Client: The target is the mRNA interferase MazF from Brevundimonas: MIAVTKGDYGKVRPAVVVQSDIYADHTSVTVAMMTTTLTELDDIRITIEPDPTNGLRDTSQVLGDRVQTVRRDRIREVIGELSPQQLTAVNRALALFLGFA

The starting antibody Fv, numbered sequentially along each chain, is: VH: EVQLQESGPSLVKPSQTLSLTCSVTGDSNTNRARSWIRKFPGNKLEYMGYIIASGRTYYHPSLKSRISITRDTSKNQYYLQLNSVTTEDTATYYCARYRFDYWGQGTSVTVSS VL: DIVLTQSPATLSVTPGDSVSLSCRASQSIDDELHWYQQKSHESPRLLIKYVSQSHSGIPSRFSGSGSGTDFTLSINSVETEDFGMYFCQQDDWFTFTFGGGTKLEIK

Predicted starting complex, target first:
């Protein structure tokens, strides 16, 4: 699931919900932020091209090193979802950054 | 090369609907968002709104009640409708690709009796 | 809503001068501050993206800097083709905001 949200002090931007669906009723949502400022940290930052399903405006990166928890009421809009393959890549990036792999 | 071209009337009467077309050629990246921007006399730029690949639209709040942006993916065309125009809508209208890296040449629209 | 205030409104210079154009945001913004040039009878063109990144094909005399609320476009050794309007712009998913512009003109 990709949603647009305000971070703690930032502008509204896309983020990938990385919280398991079994915790969908929590008052907070844990997300990996996205940016259109592309970098070469490919093992922890996953590049996603825009398509009709994901709702992105341009080539974007999921930032596996920029995980944050936001209040659910800061979610402005759900704009789309990642493919299963893209979600797997994001999960691997999170595991690498957090030291689980 | 990516090219964007605006087309439509150059003169519209007050209270009528302004309708413009943006035709896109040479763009292999058809999923990027498309925007409408206008420049008023006096060199002030205003974004009007944009449409993304899913068909969802986002409009400037001041225009929300009278603007519509649509697209026809089979023709690679994007459309602007602005209802109930006044002389204050006189401007040069541009279509642009997100992140405004490609702009059309602009079309001048005058709203006058 | 974020307001972008550009100053000065008009800047009169002689070719060869170096200049700085200011863009001030009403609240702190991230890295999505971009600069555009528009010459007479032309469409705008992107100069600088993400505060300081030169867009493809832009002369090296154009550079951007800043953070927080204060941003600057610098032009080293202004050339005659540089005269025109300069706009800063920011993006907030639901809206785009342009500054009021700075006109760069010959003295």
């Amino acid at each position: 699931m990709i949603a647009v949200t305000k971070g703690d002090y930032g502008k509204v931007r896309p983020a990938v919900v990385v919280q398991s669906d079994i915790y969908a009723d929590h008052t907070s949502v844990t997300v990996a932020m996205m940016t259109t400022t592309l970098t070469e940290l490919d093992d922890i930052r996953i590049t996603i091209e825009p398509d009709p399903t994901n709702g992105l405006r341009d080539t974007s990166q999921v930032l596996g090193d920029r995980v944050q928890t936001v209040r659910r009421d800061r979610i402005r809009e759900v704009i789309g979802e990642l493919s299963p393959q893209q979600l797997t890549a994001v999960n691997r990036a999170l595991a690498l950054f957090l030291g689980f792999a | 090369e990516v090219q964007l071209q605006e087309s439509g009337p150059s003169l519209v009467k007050p209270s009528q609907t302004l309708s413009l077309t943006c035709s896109v050629t040479g763009d292999s990246n058809t999923n990027r968002a498309r925007s409408w921007i206008r420049k008023f006399p006096g060199n002030k730029l205003e974004y009007m709104g944009y449409i993304i690949a899913s068909g969802r639209t986002y409009y400037h709040p001041s225009l929300k009640s009278r603007i519509s942006i649509t697209r026809d993916t089979s023709k690679n065309q994007y459309y602007l409708q602005l209802n109930s125009v006044t002389t204050e809508d006189t401007a040069t209208y541009y279509c642009a690709r997100y992140r405004f890296d490609y702009w059309g040449q602009g079309t001048s629209v005058t709203v006058s009796s | 809503d974020i307001v972008l205030t550009q100053s000065p409104a008009t800047l009169s210079v002689t070719p060869g001068d170096s200049v700085s154009l200011s863009c001030r945001a009403s609240q702190s913004i991230d890295d999505e501050l971009h600069w555009y040039q528009q010459k007479s009878h032309e469409s705008p063109r992107l100069l600088i993206k993400y505060v300081s990144q030169s867009h493809s094909g832009i002369p090296s005399r154009f550079s951007g800097s800043g953070s927080g609320t204060d941003f600057t476009l610098s032009i080293n050794s202004v050339e005659t083709e540089d005269f025109g309007m300069y706009f800063c712009q920011q993006d907030d998913w639901f809206t785009f905001t342009f500054g009021g512009g700075t006109k760069l003109e010959i003295k």

Consultant: Every structure and binding effect here is computed; none is measured.

Client: Is it true that H:N31K with H:A33K, both in the heavy chain, would leave binding unaffected?

Consultant: No, predicted binding drops sharply. In CDR-H1, H:N31 hydrogen-bonds to the backbone of target P50, while H:A33 lies against target R57, backbone bonded to backbone. (Unprefixed residues are the target's.) The mutant has no reliable pose, so I can only infer that long, positive lysines fit badly, perhaps especially beside R57.

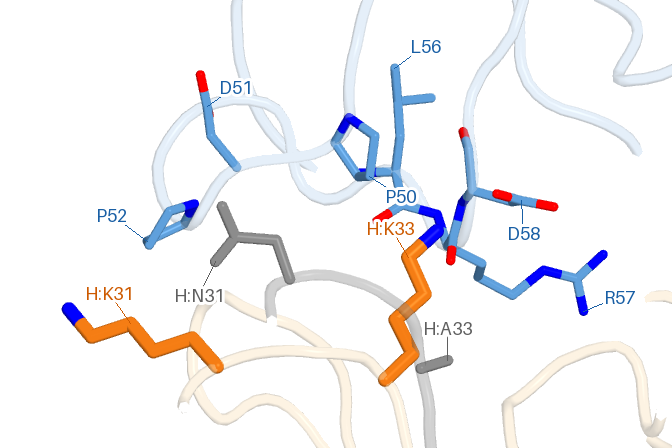
H:N31K and H:A33K overlaid on the earlier pose near P50, D51 and R57, with old side chains gray, new ones orange and target residues blue. These views use one predicted model apiece and draw its polar contacts as dashes; the discussion ignores those that don't recur across predictions.

Client: What is the expected affinity change for H:R32Q with H:A53R?

Consultant: A large predicted decrease. H:R32 forms a salt bridge with D58, and H:A53 in CDR-H2 nestles against D51 and P52. Glutamine gives up the charge and arginine may crowd the alanine's spot, but no trustworthy pose emerges to check either idea.

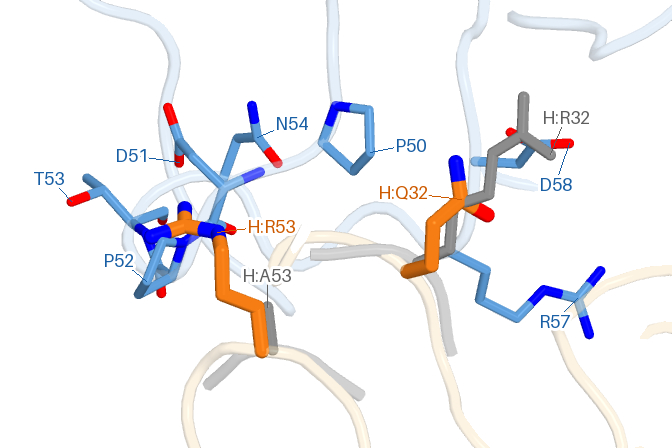
H:R32Q and H:A53R overlaid on the earlier pose near D51, P52 and D58.

Client: Is binding better after H:Y58F with light-chain L:F94E, or not?

Consultant: No, it's predicted to be worse. Without its hydroxyl, H:F58 loses the hydrogen bond to E77 and any steady contact. In CDR-L3, L:F94 covers V4, V12 and R76, whereas glutamate only grazes R76. Either loss could matter; a charge is a poor substitute for a ring against valines.

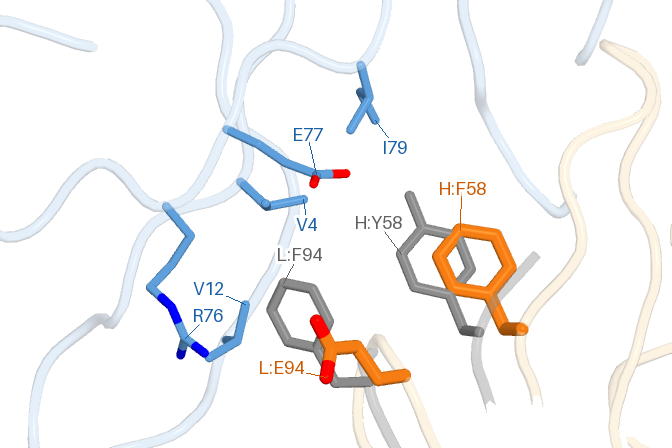
L:F94E and H:Y58F beside V4, V12, R76 and E77.

Client: Would H:Y98D with L:D91W leave binding unaffected?

Consultant: No, modelled binding falls. H:Y98 in CDR-H3 hydrogen-bonds to R57 and rests against it and D58; aspartate instead puts a negative charge near D58. L:W91 keeps the backbone bond to K11 and touches T36 and R57, but cannot make L:D91's salt bridge with R57. That arginine loses two polar partners, a plausible cause.

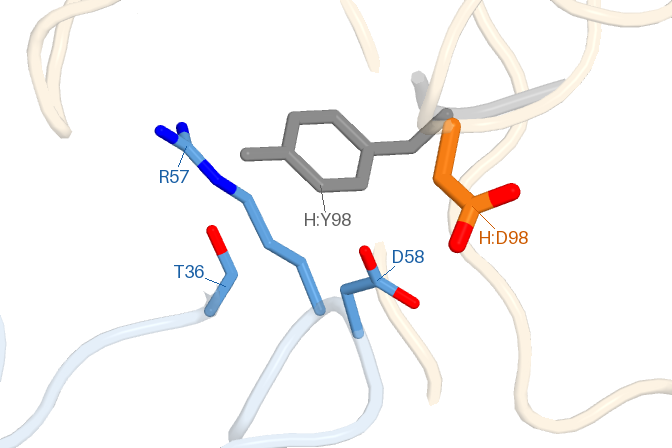
H:Y98D beside T36, R57 and D58.

Client: What affinity change is expected for H:R32K with L:E32D?

Consultant: A predicted increase. Lysine preserves the salt bridge with D58. In CDR-L1, L:E32 only brushes K11, R13 and T36, while the shorter aspartate forms a salt bridge with K11. That new pairing may explain the gain, though neither substitution is tested alone. Both enter the working design.

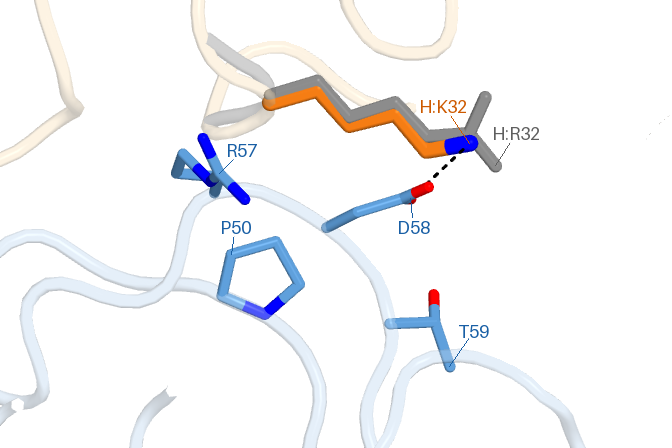
H:R32K beside R57 and D58.

Client: Is binding better after H:N31S with L:W93F?

Consultant: No, it's predicted to be much worse. Serine still touches P50 but loses the hydrogen bond and the D51 contact. L:F93 retains tryptophan's neighbors, V4, V12, P14, R57 and I79, and adds bonds through its backbone. The smaller ring may fill this largely hydrophobic patch less well, but the contacts hardly explain so large a fall.

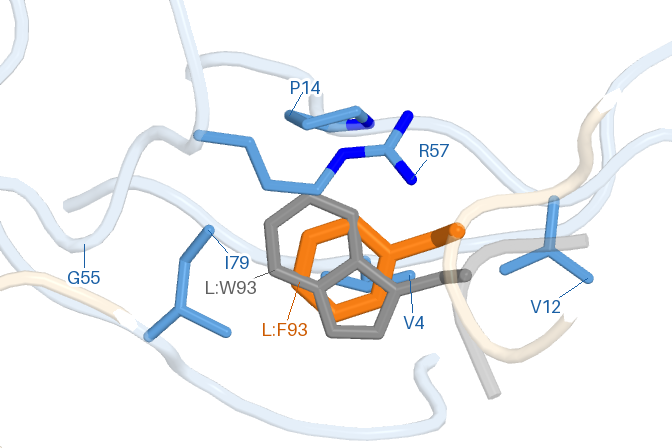
L:W93F among V4, V12, P14, R57 and I79.

Client: Is it true that H:N31Y with L:D91Y would leave binding unaffected?

Consultant: No, computed binding drops steeply. H:Y31 spreads over P50, D51 and P52 without asparagine's hydrogen bond. L:Y91 loses both the R57 salt bridge and the K11 backbone bond, and L:D92 loses its bond to V12. Larger rings seem not to repay those polar losses, even with H:R99 now pairing with D58.

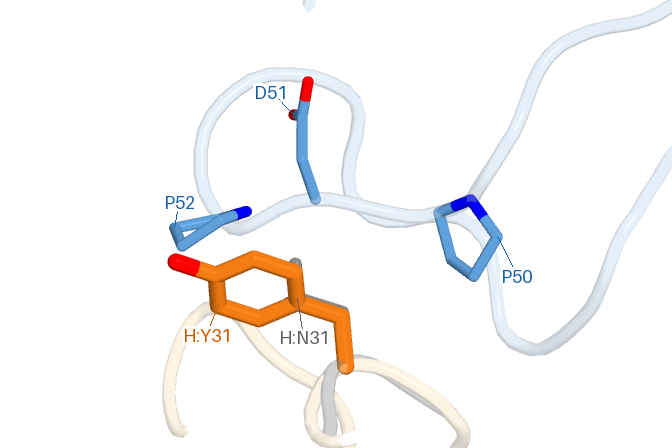
H:N31Y beside P50, D51 and P52.

Client: What is the expected change for H:A53L with L:D92E?

Consultant: A large predicted decrease. Leucine touches D51 and P52 just as alanine does. Glutamate stays against V12 but loses aspartate's hydrogen bond to its backbone. Nearby, H:N31 leaves D51 and L:F94 leaves V12, suggesting that the longer side chains nudge their loops out of place.

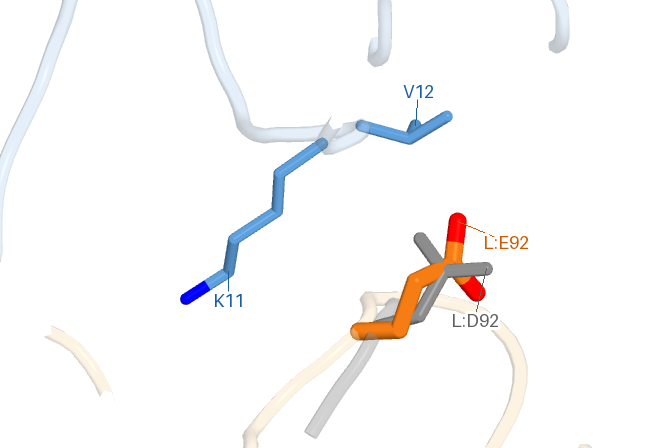
L:D92E beside K11 and V12.

Client: Does H:A53G with L:W93P improve binding, or not?

Consultant: No, the prediction is far worse. Glycine removes the methyl group facing D51 and P52. Proline removes the broad ring lying among V4, V12, P14, R57 and I79, and constrains the backbone. Lost packing is a reasonable guess, but the mutant has no dependable pose to support it.

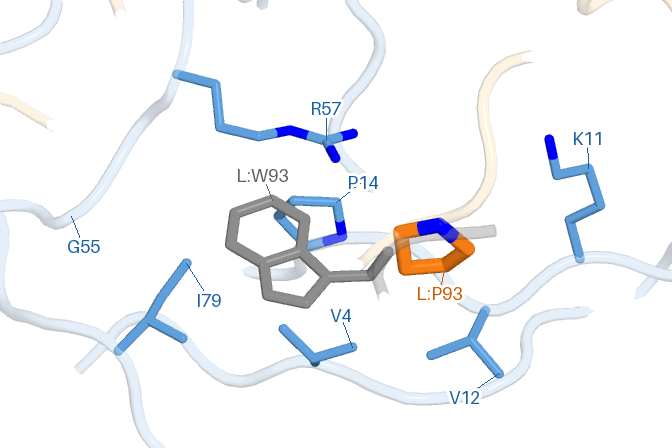
L:W93P beside V4, V12, P14, R57 and I79.

Client: Would H:R99Q with L:W93Y leave binding unaffected?

Consultant: No, predicted binding declines. Glutamine in CDR-H3 keeps arginine's hydrogen bond to T36. L:Y93 gains a backbone bond to R57 but no longer reaches I79, and the L:D32 salt bridge and L:D92 bond to V12 disappear. Tryptophan may seat the light-chain loops better, although H:R99Q could contribute too.

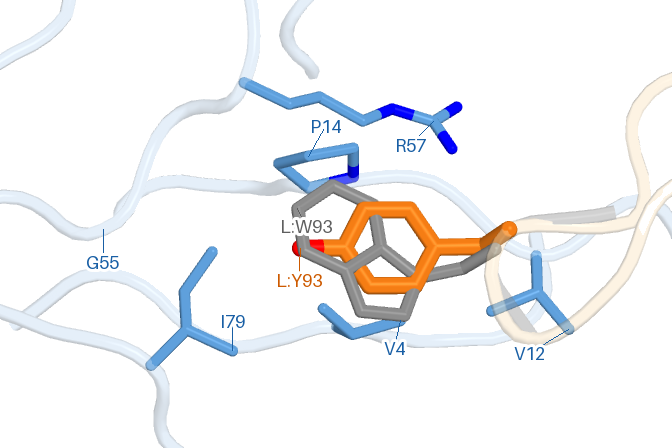
L:W93Y beside V4, V12, P14, R57 and I79.

Client: What affinity change is expected for L:D30E with L:F94Y?

Consultant: An increase, by prediction. L:E30 keeps aspartate's contact with Y9 and salt bridge with R13. L:Y94 retains V12 and R76, reaches V4 and adds a hydrogen bond to E77. Keeping the ring while adding a hydroxyl looks the likelier source, though the pair isn't separated. Both join the working design.

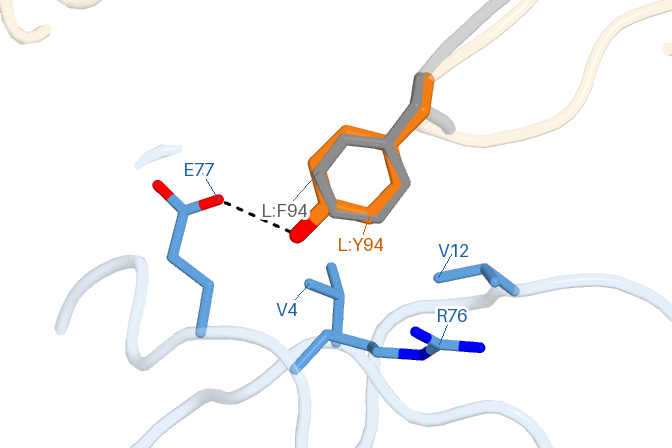
L:F94Y beside V4, V12, R76 and E77.

Client: Is binding better after H:T30I with H:S54T, or not?

Consultant: Not better; it's predicted to be about the same. Neither H:T30 nor H:I30 steadily touches the target. H:S54 rests on P52, while threonine only skims P52, G55 and I79. H:N31 picks up P52 as H:A53 lets go, and a few other contacts fade at little apparent cost. The working design stays.

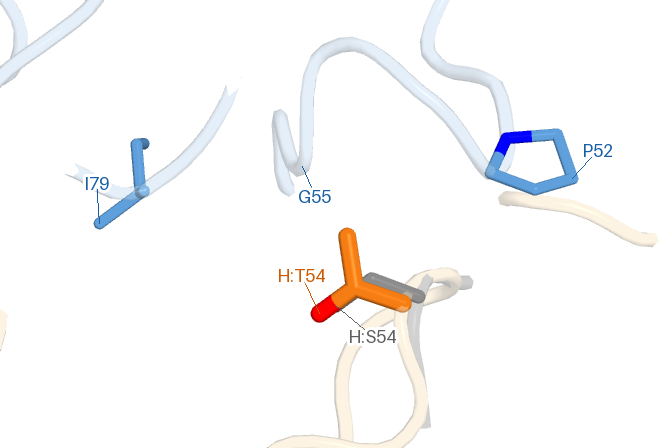
H:S54T near P52, G55 and I79.

Client: Is it true that L:E30K with L:Y50R would leave binding unaffected?

Consultant: Yes, essentially unaffected in the prediction. L:K30 keeps Y9 but loses the R13 salt bridge, which neighboring L:D31 takes over. In CDR-L2, L:R50 extends tyrosine's hydrogen bonding and packing from T36 to T37 as well. These gains may offset the loss. Neither substitution is kept.

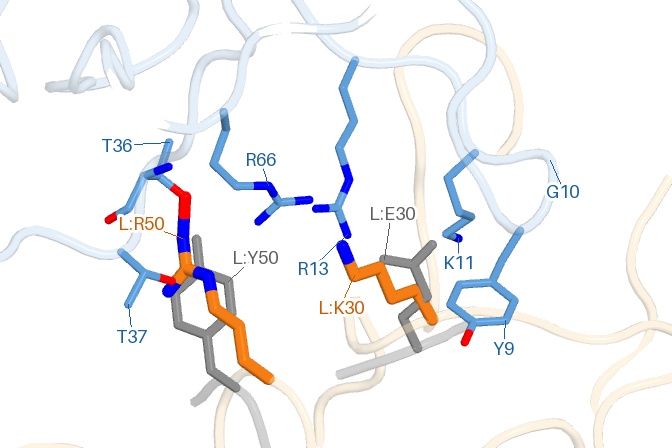
L:E30K and L:Y50R near Y9, R13, T36 and T37.

Client: What is the expected affinity change for H:N31P with H:Y98W?

Consultant: A large predicted decrease. Proline touches P50 but loses D51 and has no donor for the hydrogen bond. H:W98 still lies against R57 and D58, but its hydrogen bond switches from R57 to D58. CDR-L3 also loses backbone bonds to R57 and V12, so the disturbance appears to spread across both chains.

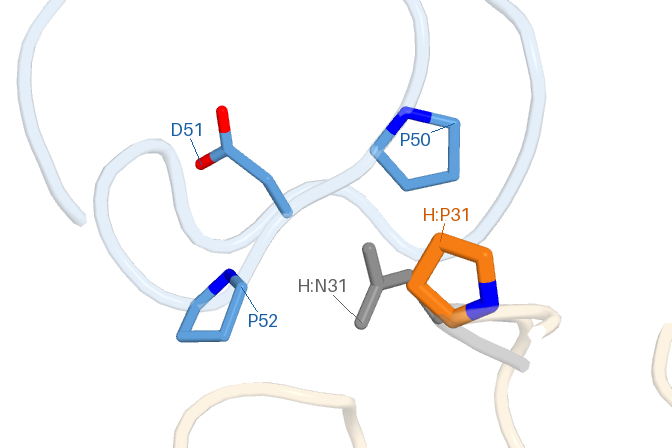
H:N31P beside P50, D51 and P52.

Client: Is binding better after H:R56G with L:D92W?

Consultant: No, it's modelled as far worse. H:R56 in CDR-H2 pairs with E77, hydrogen-bonds to the V78 backbone and touches I79, all through a side chain that glycine lacks. L:D92 sits against K11 and V12, where tryptophan may be too bulky. With no credible pose for the mutant, both explanations remain inferences.

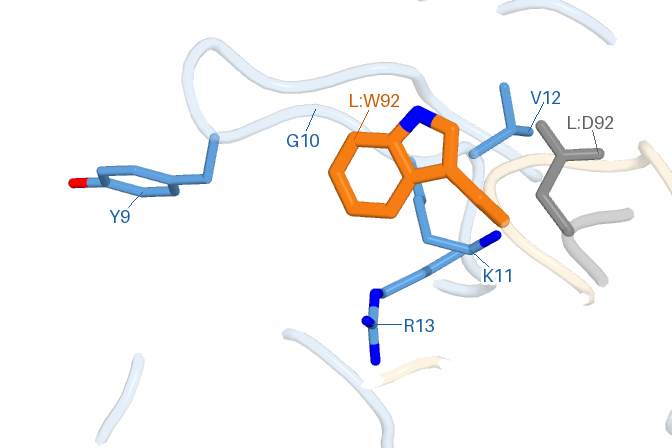
L:D92W overlaid on the earlier pose near K11, V12 and R13.

Client: Which design comes out best overall?

Consultant: The working design with H:R32K, L:D30E, L:E32D and L:F94Y. It is predicted to bind better than the start, with moderate confidence in its interface. Its sequence is: VH: EVQLQESGPSLVKPSQTLSLTCSVTGDSNTNKARSWIRKFPGNKLEYMGYIIASGRTYYHPSLKSRISITRDTSKNQYYLQLNSVTTEDTATYYCARYRFDYWGQGTSVTVSS VL: DIVLTQSPATLSVTPGDSVSLSCRASQSIEDDLHWYQQKSHESPRLLIKYVSQSHSGIPSRFSGSGSGTDFTLSINSVETEDFGMYFCQQDDWYTFTFGGGTKLEIK

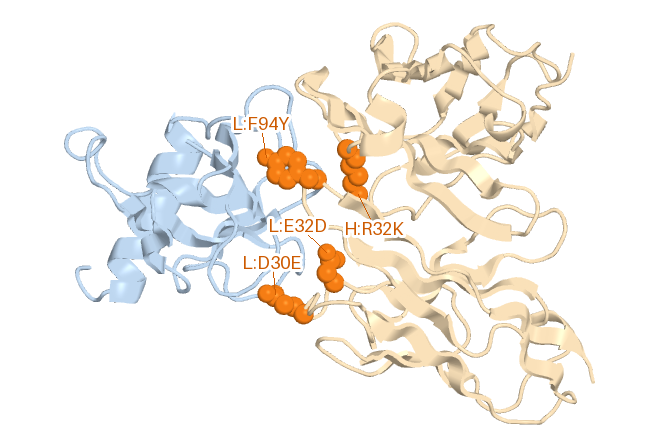
The whole final complex, with the target pale blue, the binder pale orange and side chains differing from the start as orange spheres.

Client: What does this target want from a binder?

Consultant: The predictions favor surrounding R57, with hydrogen bonds from H:Y50, H:Y98 and the H:A33 backbone, and a salt bridge from L:D91. Alongside, they favor tryptophan at L:93 for the V4, V12, P14 and I79 patch, and tyrosines at L:94 and H:58 bonding to E77. Complementary charges complete the interface: H:K32 for D58, H:R56 for E77 and L:D32 for K11.

They also favor keeping H:N31 for the P50 backbone, a small alanine at H:53 and a short aspartate at L:92. H:30, H:54, L:30 and L:50 look more tolerant. They disfavor aromatics at L:91, smaller rings at L:93, acids at H:98 or L:94, and long side chains at H:33 or H:53. Since every mutant pairs two substitutions, each preference for a single position remains an inference.